# Fitting a nanobody to HypA, swap by swap

This site on HypA, an archaeal nickel metallochaperone for hydrogenase maturation, mixes greasy side chains with acidic and basic ones. A binder has to cover the former without stranding the charges away from water or a partner.

Target: MHEYEVARKIRETIKSDKIGILEIIIQDFINLWFQGKRFTDEDFTKKLMSFAKTYDFGHVIILNGRKQGIAIRFWEKGRQIELKGE

Starting nanobody: EVQLVESGGGLVQAGGSLGLSCSASGLTLSLSSTGWYRQAPGKQREFVARITSSDETYYADTVKGRFTISRDNAKNTVYLQMNSLKPEDTAVYYCSSRRFFGSPYWGQGTLVTVSS

The predicted pose of the binder on its target:
């Protein structure tokens, strides 16, 4: 799936959502971009940051109590949301 | 096949409490964003509460402090505890869940009637 189509689907989902967020578990995002490929944590982080900047999403990686990433939260910039795991 | 099945609806007096359940098959709720919506006769469906895959919770202003959403991952079930019920809370309550992007799945609804 092209990056543009991913961004469009995320934006459509956010716009239809009453809260205005979309949470995707890390494994689903990995499957989307790195399916079957080798990658580092740095590769993932760089791709996520570049994607969010290119398509103008707010984003945060949600961590568990062991500081491991469990989900990514997306929103349209300019919208106030509650952040967790800072 | 994904199925969401609500239960626990019924008749309760104002000021009372009621607990709703949403059981899922074909969809893992611990990996999903799951919520409750309600629709009163002649009104549009409105958001009530949501719990995300990361356990973040969100509530409509009209229910904050009275309703609590929670999830039991072992039972693949999401709950809505409703306290201090008012006649205005009378509606069909729907469970809705989504794991990725796109359209969510919906349950059939369960009727809650709050009498004066």
């Amino acid at each position: 799936m092209h990056e543009y189509e991913v961004a469009r689907k995320i934006r459509e989902t956010i716009k239809s959502d009453k809260i205005g967020i979309l949470e995707i578990i890390i494994q689903d995002f990995i499957n989307l971009w790195f399916q079957g490929k080798r990658f580092t944590d740095e590769d993932f982080t760089k791709k996520l940051m570049s994607f969010a900047k290119t398509y103008d999403f707010g984003h945060v990686i949600i961590l568990n109590g062991r500081k491991q990433g469990i989900a990514i939260r997306f929103w349209e910039k300019g919208r106030q949301i509650e952040l967790k795991g800072e | 096949e994904v199925q969401l099945v609500e239960s626990g609806g019924g008749l309760v007096q104002a000021g009372g409490s009621l607990g709703l359940s949403c059981s899922a098959s074909g969809l893992t709720l611990s990996l999903s964003s799951t919520g409750w919506y309600r629709q009163a006769p002649g009104k549009q469906r409105e958001f009530v509460a949501r719990i995300t895959s990361s356990d973040e919770t969100y509530y409509a202003d009209t229910v904050k402090g009275r309703f609590t959403i929670s999830r039991d991952n072992a039972k693949n079930t999401v709950y809505l505890q409703m306290n201090s019920l008012k006649p205005e809370d009378t509606a069909v309550y729907y469970c809705s869940s989504r794991r990725f992007f796109g359209s969510p799945y919906w349950g059939q609804g369960t009727l809650v009637t709050v009498s004066s």

All structures and binding outcomes here come from modelling, not measurement. Numbering runs sequentially along each chain, with no antibody scheme, and residues are the nanobody's unless marked as the target's. Each mutant is compared with the template, the best design so far.

## Glu56→Ser, Thr57→Tyr

This CDR2 pair is predicted to be helpful and becomes the template. Position 56 trades a salt bridge with target Lys84 for a hydrogen bond to target Arg73, which Tyr58 now also bonds. Tyr57 grazes target Lys84, where threonine had no steady contact. Neither swap can be credited separately.

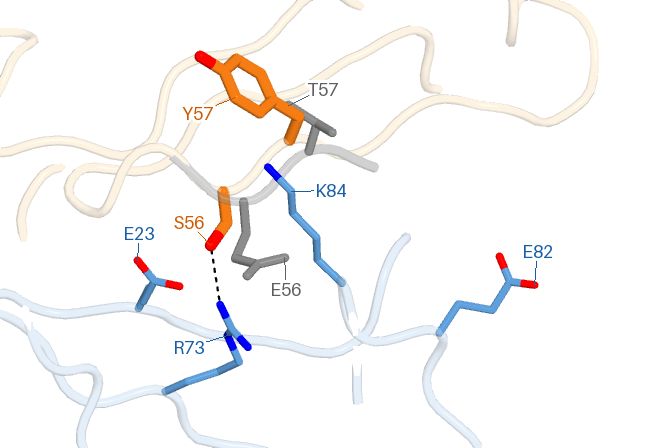
Glu56→Ser and Thr57→Tyr near target Arg73 and Lys84, with old side chains gray, new ones orange and target residues blue. Throughout, dashed lines are the polar contacts of just the one model drawn; some don't hold up in repeat predictions, and the text doesn't count them.

## Leu31→Asp, Ser33→Asn, Thr52→Leu, Phe100→Met

Computed binding goes up, and all four are kept. In CDR1, Asp31 still rests on target Ile25, while Asn33 gains a hydrogen bond to the backbone of target Glu23. Leu52 keeps threonine's packing on that glutamate but loses its hydrogen bond; Ser53 now bonds there, plausibly compensating. In CDR3, Met100 covers target Ile24 and Asp28 as phenylalanine did.

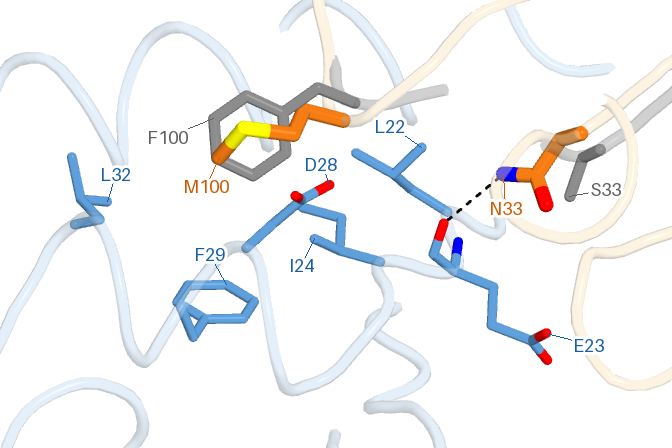
Phe100→Met and Ser33→Asn beside target Glu23, Ile24 and Asp28.

## Ser103→Pro

This CDR3 swap is predicted to be harmless, with no gain, so the template stays. Neither residue steadily touches the target, and the loop apparently tolerates proline's rigidity.

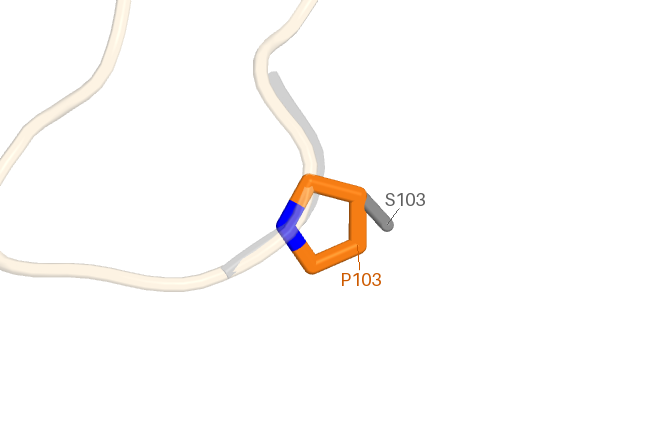
Ser103→Pro, with no target residue close enough to draw.

## Tyr57→Met, Arg99→Asn

The pair is predicted to be very harmful, leaving no reliable docking. In the template, Tyr57 lies against target Lys84 and Gly85, and CDR3's Arg99 forms a salt bridge with target Asp28. Short, neutral asparagine cannot reproduce that charge pairing.

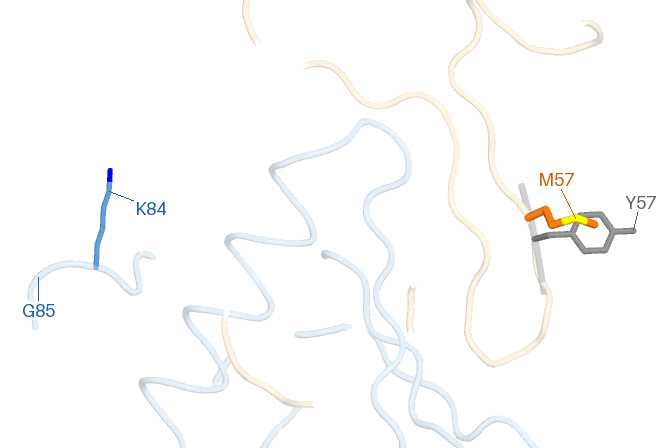
Tyr57→Met beside target Lys84 and Gly85.

## Leu52→Ile, Ser56→Gly, Tyr58→Ile, Phe101→Val

Computed binding goes down sharply, and the model cannot place the nanobody confidently. The swaps remove Ser56's hydroxyl and two rings: Tyr58 covers target Ile19, Ile21 and Leu83, and Phe101 covers target Met1, Lys9 and Ile10. Smaller side chains may leave these patches underfilled.

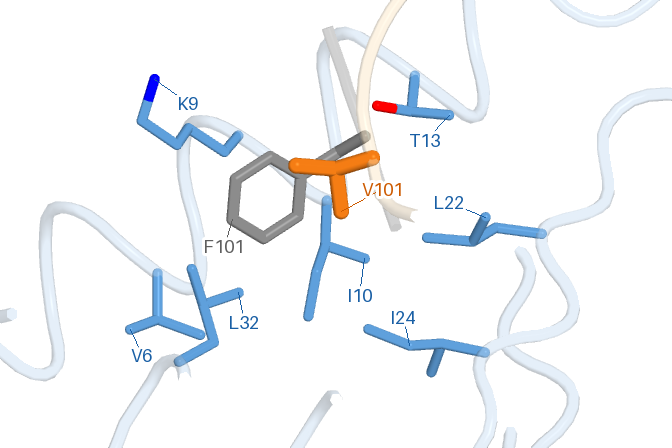
Phe101→Val among target Lys9, Ile10 and Leu32.

## Ser56→Gly

Alone, this swap is inferior by the score. Serine hydrogen-bonds to target Arg73 and Glu86, whereas glycine only brushes them, and Tyr58 loses its hold on target Asp17 and Ile21. A hydroxyl can both donate and accept, which probably suits a spot between opposite charges.

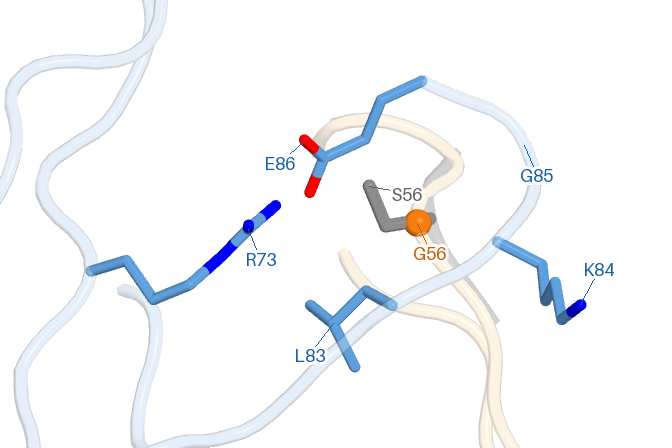
Ser56→Gly near target Arg73, Leu83 and Glu86.

## Asn33→Ile, Tyr57→Thr, Met100→Tyr, Ser103→Pro

These swaps are predicted to diminish binding severely, with no trustworthy complex. Isoleucine cannot make Asn33's side-chain hydrogen bond to the target backbone, and tyrosine is bulkier than Met100. Proline was tolerated alone, so suspicion falls on the other three.

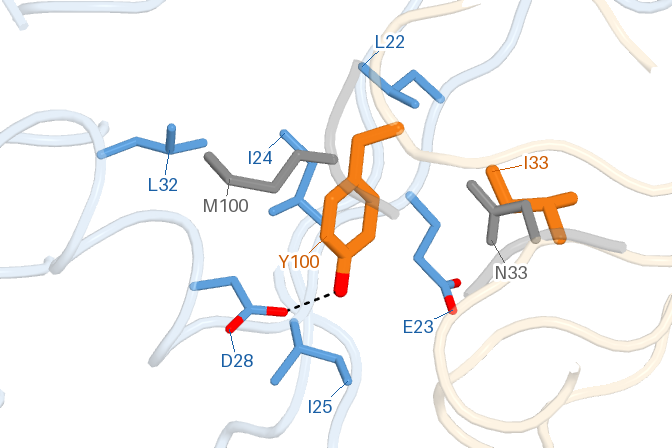
Met100→Tyr and Asn33→Ile near target Glu23, Ile24 and Asp28.

## Tyr57→Met

Computed binding holds level, and the template is unchanged. Tyrosine's backbone hydrogen bond with target Lys84 gives way to one with target Glu86, though Ser56 loses its grip on that glutamate. The ring seems dispensable, which implicates Arg99→Asn, alone or in combination, in the earlier double mutant's collapse.

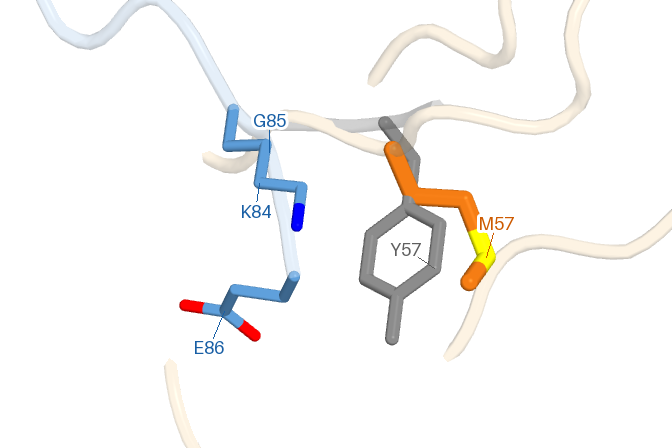
Tyr57→Met beside target Lys84, Gly85 and Glu86.

## Phe101→Glu

This swap is predicted to be harmful and is dropped. Glutamate packs against target Lys9 and Leu32 but loses target Met1 and Ile10, with no salt bridge to the lysine. The patch appears to prefer hydrophobic cover to a countercharge.

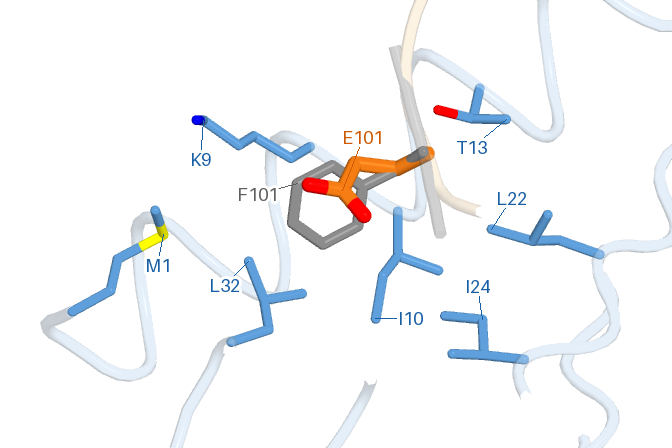
Phe101→Glu among target Met1, Lys9, Ile10 and Leu32.

## Ser53→Asn, Ser54→Asp, Ser56→Asn, Arg98→Leu

The mutant is far inferior by the score. Asp54 gains a salt bridge with target Arg73 but puts negative charge beside target Glu23, which serine hydrogen-bonded. Asn53 keeps its backbone bond to that glutamate but loses the side-chain one, Asn56 makes no steady contact, and Leu98 only grazes target Thr13. Repulsion and lost hydrogen bonds likely outweigh the new bridge.

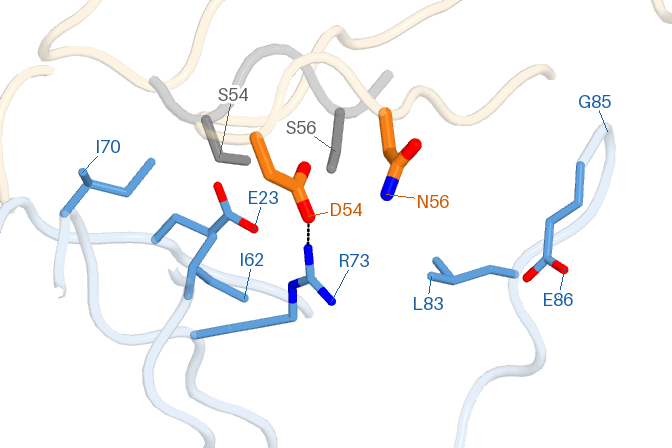
Ser56→Asn and Ser54→Asp near target Glu23, Arg73 and Glu86.

## Arg50→Asn, Asp55→Gly, Gly102→Leu, Ser103→Pro

This set is predicted to boost binding and becomes the template. Position 50 in CDR2 gives up its salt bridge with target Asp17, position 102 loses its backbone bond to target Thr13, and Gly55 and Pro103 make no steady contact. Phe101 gains packing on target Leu32, but the contacts do not really explain the improvement.

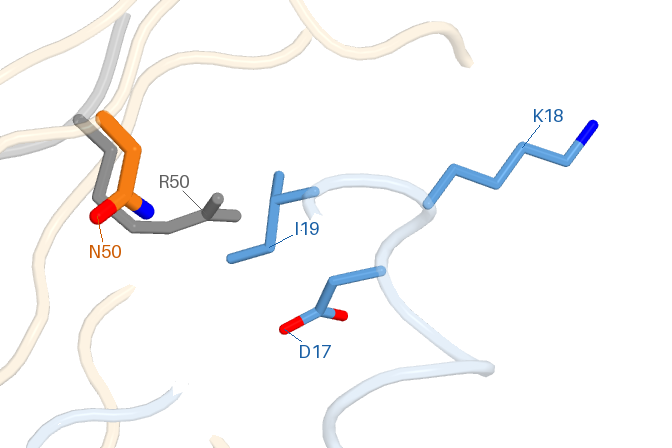
Arg50→Asn near target Asp17, Lys18 and Ile19.

## Ser32→Tyr, Ser56→Gly, Tyr57→Thr, Met100→Tyr

Computed binding goes down steeply. Gly56 again forfeits the hydrogen bonds to target Arg73 and Glu86, and Thr57 keeps the backbone bond to target Lys84 without tyrosine's packing. Tyr100 retains methionine's partners, while Tyr32 in CDR1 finds none. Glycine probably contributes, given its earlier result alone.

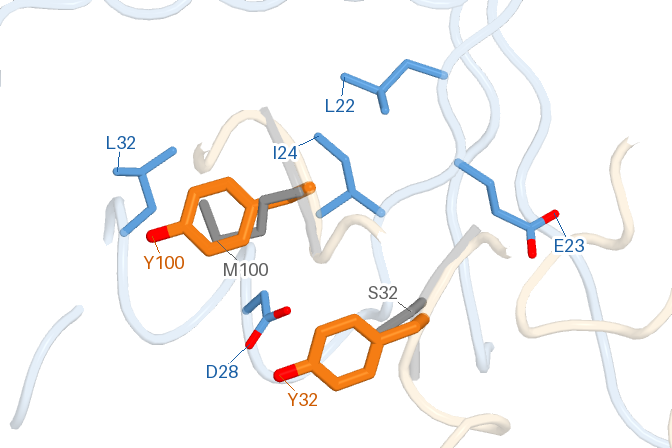
Met100→Tyr and Ser32→Tyr near target Glu23, Ile24 and Asp28.

## Asn33→Arg, Tyr57→Asn, Tyr58→Met, Met100→Ile

The combination is predicted to be strongly harmful, and the binding position becomes uncertain. Arginine may be too long for Asn33's bond to the backbone of target Glu23, and Tyr58's ring is removed from target Ile19 and Leu83. No single culprit can be identified.

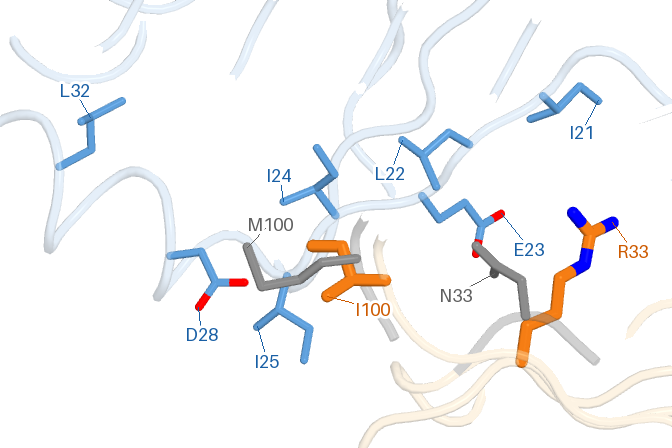
Met100→Ile and Asn33→Arg near target Glu23, Ile24 and Asp28.

## Asp31→Asn, Ser53→Asp, Tyr57→Asp, Arg98→Tyr

This mutant is greatly inferior by the score and yields no dependable arrangement. Asp53 puts an acid where serine bonds to target Glu23, and tyrosine cannot keep the salt bridge that Arg98 makes with target Asp17 in this template. Both plausibly suit an acidic surface poorly.

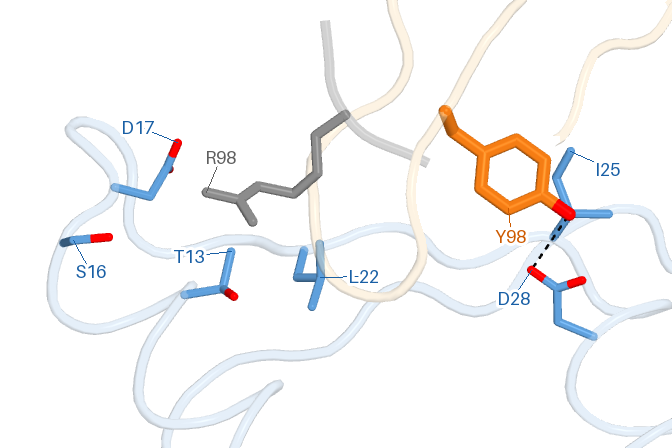
Arg98→Tyr near target Thr13 and Asp17.

## Tyr59→Ser

The swap is predicted to be helpful and is carried forward. Neither residue at this CDR2 position steadily contacts the target, so the effect looks indirect, perhaps a small reseating. Framework Tyr37 now packs on target Asp17, framework Arg45 forms a salt bridge with it, and Tyr58 hydrogen-bonds to the backbone of target Ile19.

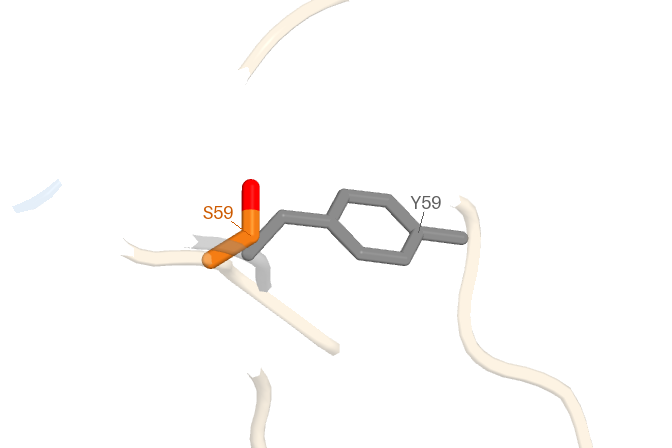
Tyr59→Ser, with no target residue near enough to show.

## Ser54→His, Arg98→Leu

Together these are predicted to diminish binding drastically, with no convincing fit. Histidine may crowd the space where Ser54 links target Glu23 and Arg73, while leucine replaces the arginine lying against target Thr13. Their effects cannot be separated.

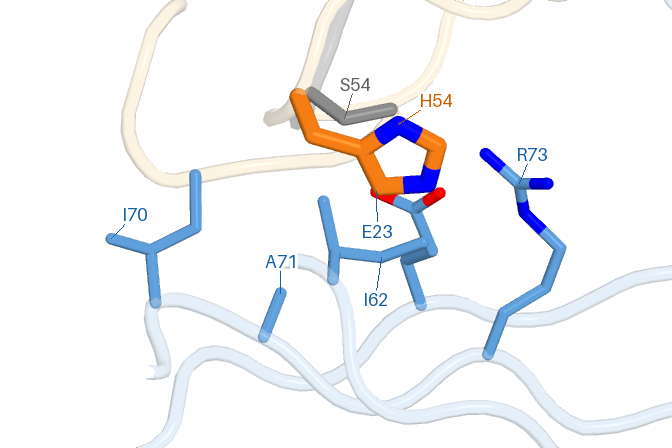
Ser54→His, overlaid on the template's pose, near target Glu23, Ile62 and Arg73.

## What HypA asks of a binder

The best design is the Tyr59→Ser mutant, which also carries the swaps kept earlier. It is far superior to the start by the score, and its interface is modelled with confidence.

Final sequence: EVQLVESGGGLVQAGGSLGLSCSASGLTLSDSNTGWYRQAPGKQREFVANILSSGSYYSADTVKGRFTISRDNAKNTVYLQMNSLKPEDTAVYYCSSRRMFLPPYWGQGTLVTVSS

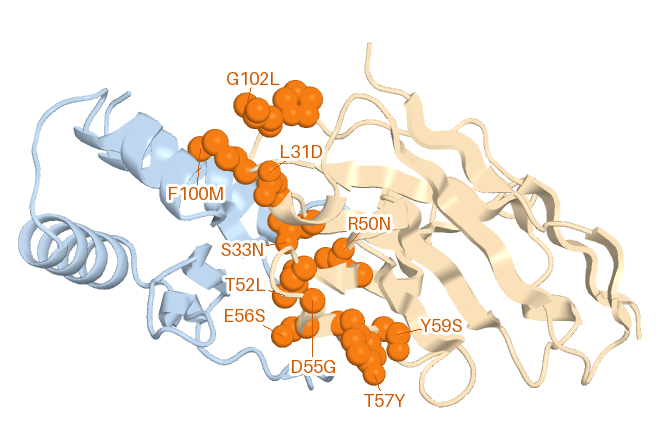
The final complex, with the target pale blue, the nanobody pale orange and changed side chains as orange spheres.

The predictions favor compact, neutral hydrogen-bonding residues around target Glu23, Arg73 and Glu86: Asn33, Ser53, Ser54 and Ser56. They favor hydrophobic cover from Tyr58 over target Ile19, Ile21, Ile81 and Leu83, Met100 on target Ile24, and Phe101 against target Ile10 and Leu32. Position 57 bonds through its backbone and accepts tyrosine or methionine. Arg99 and Arg45 pair with target Asp28 and Asp17, and Arg98 rests on target Thr13.

Single swaps argue most directly against glycine at 56 and glutamate at 101. Combined swaps suggest, less firmly, avoiding acids at 53 and 54, bulk at 54, and the loss of Asn33, Tyr58, Arg98 or Arg99.